Side-chain replacements in a minibinder against a DUF4325 protein

The surface that the binder covered on its target, a DUF4325 domain-containing protein from Hyphomicrobiales, was part loop and part helix. The loops offered a tyrosine, an arginine and several small residues, while the helices presented serines, an aspartate, a histidine and a pair of phenylalanines. All structures and binding outcomes described here were predicted by computation, and none was measured.

Target sequence: MKIDVAKEFNSYPAGRFPEDGTHNGQRFRDEFLTPAIKDILSSGSNEKLTIDIDGVRSFGSSFLEEAFGGLIRKGIFQKEVVENIIRIHCSKPHLYFFRDAIISYIAEARKETGTELAS

Starting sequence of the 86-residue binder: GDRELAERAAEEALRTKSPEERLRAVGRILEEALASEMSEEDLLFVEAKSLYLADDILADFSGSSRRRKRELLIRAFMEVFEEARQ

At the start, the binder's third helix supplied most of the interface through positions 44 to 56, and its fourth helix contributed positions 66 to 74. Each mutant was made from the baseline, meaning the best design so far, and compared with it.

The first mutant combined K to L at position 49 with L to I at position 51, and its predicted binding was weaker. Binder K49 had rested against target F97, and binder L51 against target Y12 and S58. The mutant could not be placed reliably on the target, so its contacts were unknown, and neither replacement could be blamed alone.

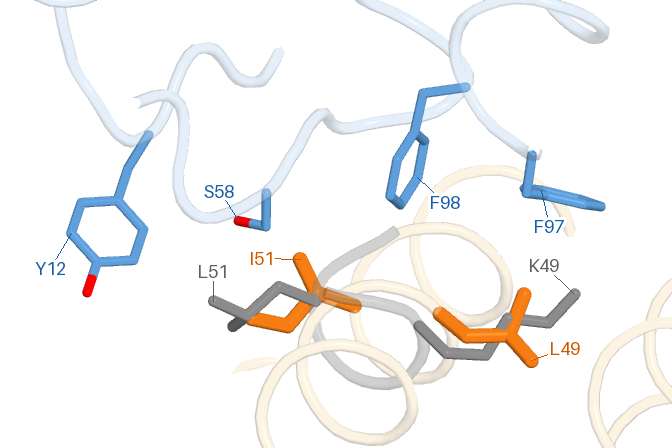
K to L at position 49 and L to I at position 51 near target Y12, S58 and F97, with old side chains gray, new ones orange and target residues blue. Throughout, dashed lines are the polar contacts of just the one model drawn; the text counts only contacts that most of the models share.

Changing R to L at position 67 and R to F at position 70 gave a mutant inferior by the score. In the fourth helix, R67 had lain against target D20 and G21, and R70 against target A14. Two flexible, positive side chains became hydrophobic, but no dependable model emerged to show where they went.

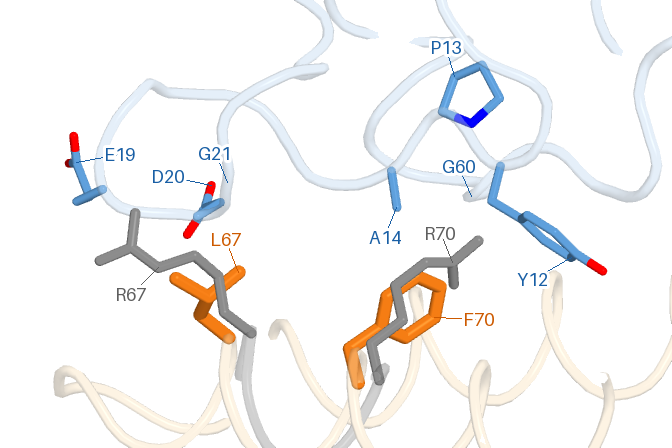
R to L at position 67 and R to F at position 70, with target A14, D20 and G21.

On its own, R to L at position 67 left predicted binding about the same. The leucine only grazed target D20 and G21, while binder E47 lost its packing on target Y12 and binder D55 its hydrogen bond to target G15. R67 thus seemed dispensable, which pointed to position 70 as the likelier cause of the preceding loss.

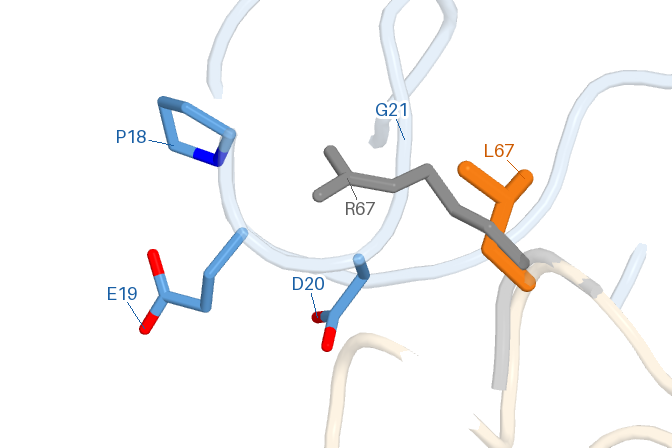
R to L at position 67 beside target D20 and G21.

With E to W at position 47, predicted binding was far weaker. This third-helix glutamate had formed a salt bridge with target R57 and a hydrogen bond with target Y12, packing against both. The mutant's placement was uncertain, but a bulky, neutral indole cannot pair with arginine as a carboxylate does, which probably mattered.

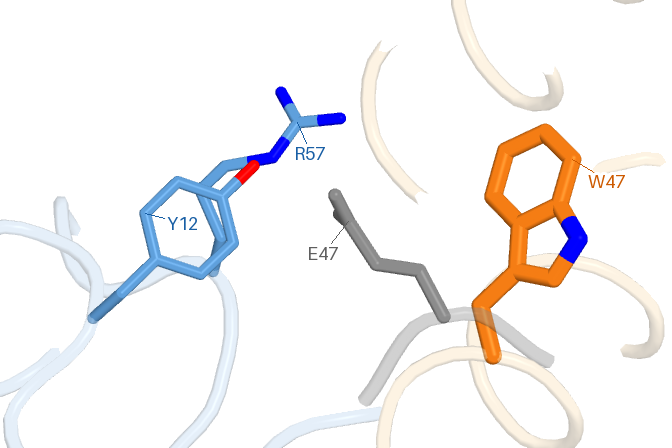
E to W at position 47, with target Y12 and R57.

The replacement of L to F at position 44 proved inferior by the score. Early in the third helix, the leucine had touched target R57 and H94. A larger, rigid ring may have fitted poorly there, although the modelled complex was too uncertain to confirm it.

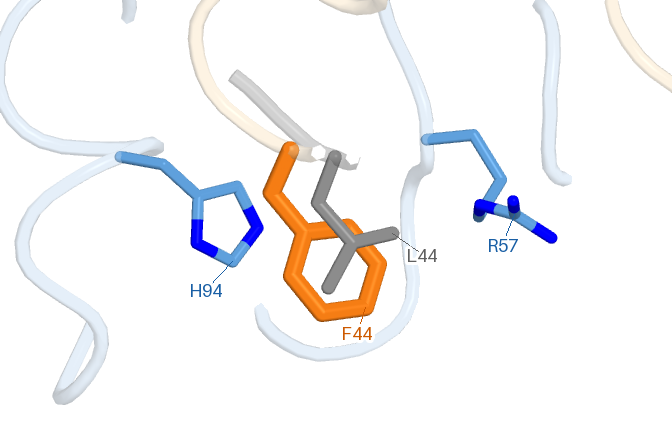
L to F at position 44 near target R57 and H94.

Predicted binding also weakened with I to F at position 74. The isoleucine had packed from the fourth helix onto target Y12. Aromatic rings can stack when spacing and angle allow, but no trustworthy arrangement was found, and the smaller side chain perhaps suited the space better.

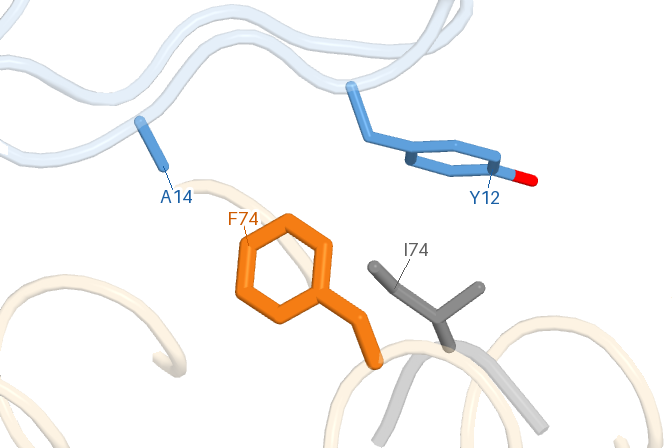
I to F at position 74, overlaid on the baseline pose beside target Y12 and A14.

The mutant carrying D to K at position 55 was far inferior by the score. The third-helix aspartate had lain against target G60 and hydrogen bonded to the backbone of target G15, S61, S62 and F63, as well as the S62 side chain. Clustered backbone NH groups make a natural site for a negative charge, so lysine was probably mismatched, though its position could not be established.

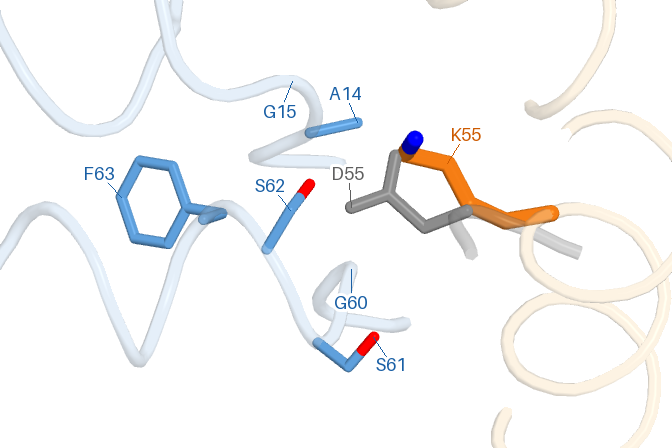
D to K at position 55, with target G15, G60, S61, S62 and F63.

When the replacement was D to I at position 55, predicted binding was again far weaker, and the binder had no clear placement. Isoleucine carries no charge and has no side-chain acceptor for the aspartate's hydrogen bonds. Together, the two mutants suggested that losing the carboxylate was costly even without a charge reversal.

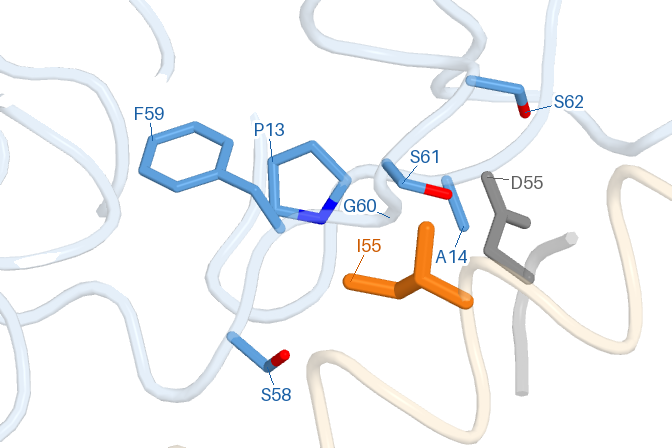
D to I at position 55, overlaid on the baseline pose near target G60, S61 and S62.

Next came R to Y at position 70, which weakened predicted binding. The arginine had contacted target A14, whereas the tyrosine's partners could not be assigned. Along with the earlier phenylalanine mutant, this suggested that an aromatic ring was a poor substitute for a flexible, charged chain beside this loop.

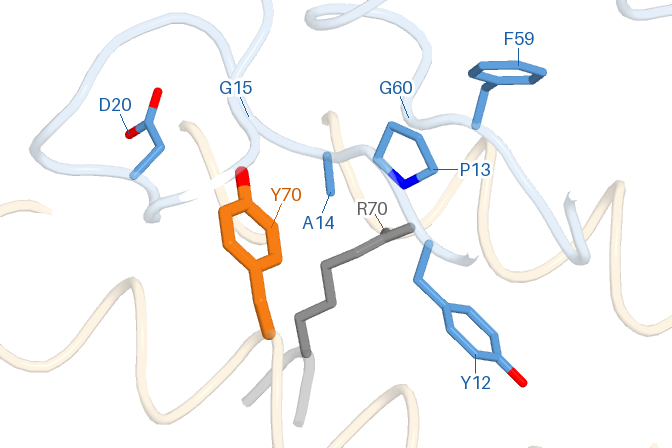
R to Y at position 70 near target Y12, A14 and G15.

Pairing R to F at position 70 with I to W at position 74 made predicted binding far weaker. The original residues had met target A14 and Y12, respectively. Two large rings on successive helical turns may have crowded that loop, but there was no reliable structure to show this, and their separate effects were unresolved.

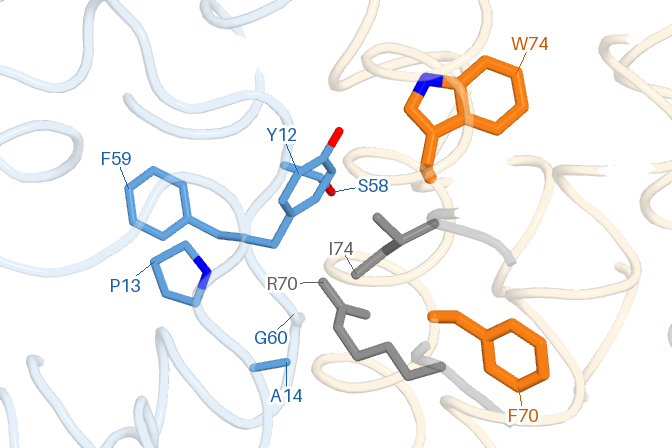
R to F at position 70 and I to W at position 74, overlaid on the baseline pose with target Y12 and A14.

A mutant with R to L at position 66 was inferior by the score. The fourth-helix arginine had made a salt bridge with target D20, which leucine cannot do. Loss of that charge pair was a plausible cause, although the new complex was poorly defined. The starting design was still the baseline.

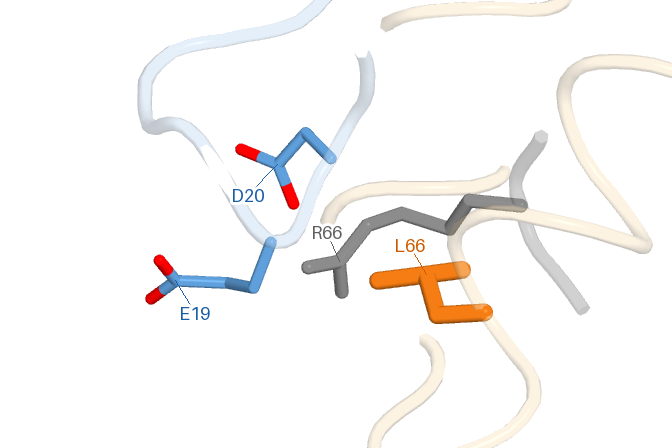
R to L at position 66 beside target E19 and D20.

With D to K at position 56, predicted binding was far stronger. The third-helix aspartate had hydrogen bonded to target S61, and the lysine packed against that serine instead. The binder shifted, bringing P19 of its second helix against target A14, G15 and D20. Binder L44 lost its packing on target R57, binder E47 its packing on target Y12, and binder D55 its bond to target G15. The gain may have come from the added second-helix contact, or from removing a negative charge next to D55. This mutant became the baseline, and K56 was carried forward.

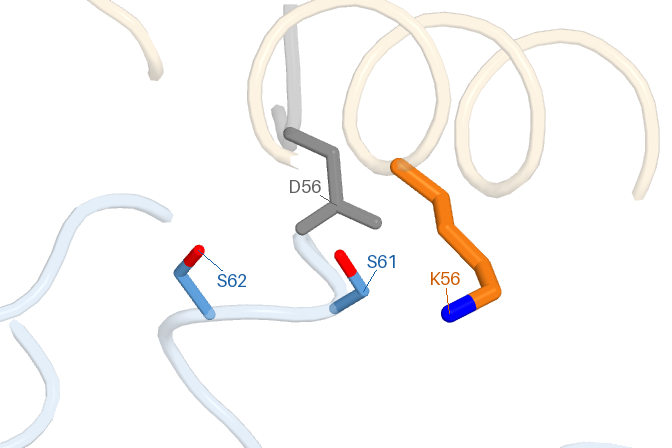
D to K at position 56, with target S61 and S62.

Combining L to G at position 23 with E to K at position 47 was far inferior to the new baseline by the score. Second-helix L23 had covered target Y12 and A14, whereas glycine scarcely reached Y12. Binder K47 found no lasting partner in place of the glutamate's bonds to target Y12 and R57, and binder E20, R24 and E31 lost contacts with target H23, N10 and R57, respectively. Lost packing and repulsion from R57 could both have contributed.

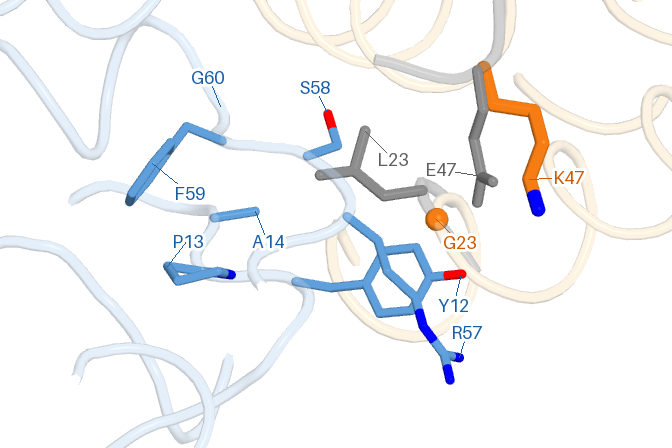
L to G at position 23 and E to K at position 47 near target Y12, A14 and R57.

The replacement of D to E at position 55 gave weaker predicted binding. Glutamate kept the aspartate's contacts with target G60 and S61 and added a bond to the backbone of target S62, so the contacts did not explain the loss. Across the three replacements here, keeping the charge appeared less costly than removing it, though the extra methylene may have strained the fit.

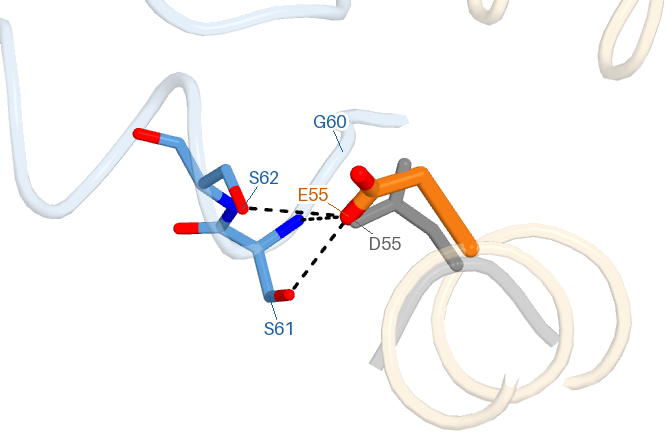
D to E at position 55 beside target G60, S61 and S62.

Changing Y to F at position 52 produced a mutant inferior by the score. The third-helix ring still met target S61, F97 and F98, and now also touched G60, L64 and A101. However, the hydrogen bond to target Y105 disappeared with the hydroxyl, and a backbone bond to target S58 was lost too. The extra packing apparently did not make up for these polar contacts.

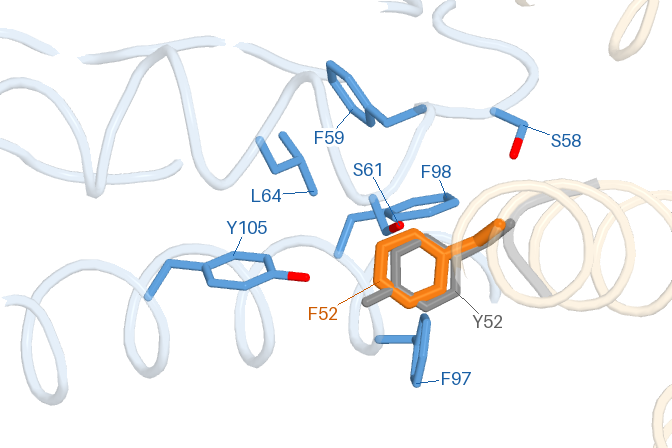
Y to F at position 52 among target S58, F97, F98 and Y105.

Together, E to M at position 31 and L to G at position 51 made predicted binding far stronger. Binder E31, in the second helix, had formed a salt bridge with target R57, which methionine only brushed. Binder L51 had packed on target Y12 and S58, while glycine made only marginal contact with S58 and F59. Elsewhere, binder E20 and E47 gained packing on target Y12 and binder L23 on target S58, as some contacts with target N10 and H23 were lost.

Glycine usually destabilizes a helix, but removing the leucine may have let neighboring side chains close around the target loops. Neither replacement was tested alone, so the credit could not be divided. Both were carried into the new baseline.

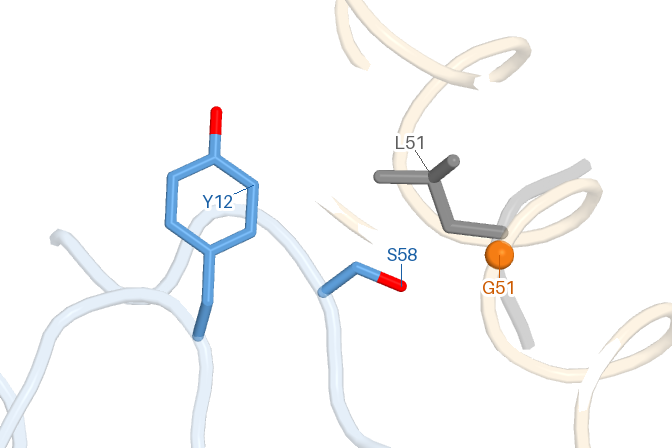
L to G at position 51, with target Y12 and S58.

Predicted binding was far weaker after E to L at position 20 and E to R at position 47. Binder E20 had packed on target Y12 and hydrogen bonded to target H23, while binder E47 had held target Y12 and R57. No convincing placement was obtained. Arginine facing arginine was plausibly unfavorable, in keeping with the other mutants lacking E47, but the leucine could also have contributed.

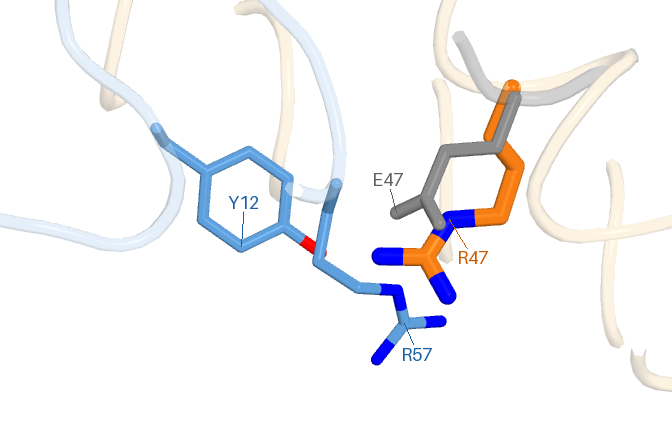
E to R at position 47, overlaid on the baseline pose with target Y12 and R57.

The mutant with D to S at position 42 and L to D at position 44 was far inferior by the score. Position 42 had no stable target contact before or after. Binder D44 still touched target H94, as leucine had, and gained a salt bridge with target R57. Yet binder E20 and L23 lost their packing on target Y12, and binder Y52 its backbone bond to target S58. The new charge pair may have drawn the binder out of register, although an effect of S42 on the third helix could not be excluded.

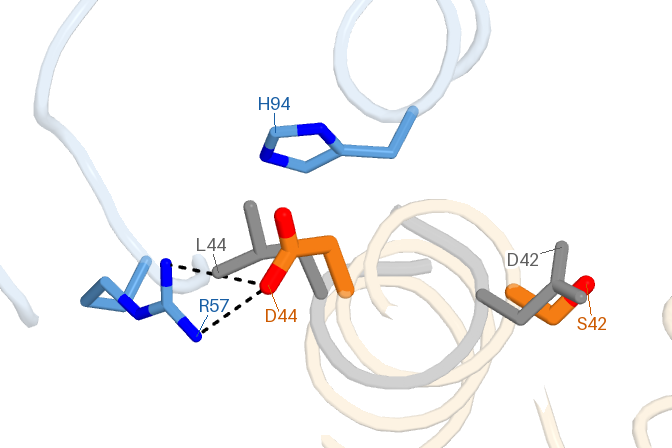
D to S at position 42 and L to D at position 44, with target R57 and H94.

The best design overall therefore carried E to M at position 31, L to G at position 51 and D to K at position 56. Its predicted binding was far stronger than that of the start, and its interface was modelled with confidence.

Final sequence: GDRELAERAAEEALRTKSPEERLRAVGRILMEALASEMSEEDLLFVEAKSGYLADKILADFSGSSRRRKRELLIRAFMEVFEEARQ

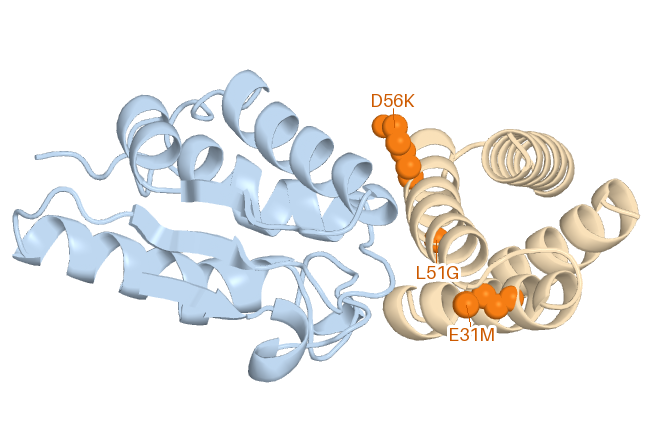
The whole final complex, with the target pale blue, the binder pale orange and side chains that differ from the start as orange spheres.

Against this target, the predictions favored a third helix with glutamate at position 47 for target Y12 and R57, a short acidic side chain at 55 for target S61 and S62, and tyrosine at 52, its ring on target F97 and F98 and its hydroxyl reaching Y105. They preferred lysine to aspartate at 56, leucine at 44 beside target H94, and glycine at 51 in combination with methionine at 31. In the favored arrangement, binder P19, E20 and L23 covered the target loop around Y12 and A14.

The predictions argued against removing the negative charge at 47 or 55, lengthening the acid at 55, or dropping the hydroxyl at 52. In the starting design, they also disfavored aromatic rings at 44, 70 and 74 and leucine in place of R66. An added salt bridge or extra packing did not ensure stronger predicted binding, which seemed to depend on how the whole interface settled.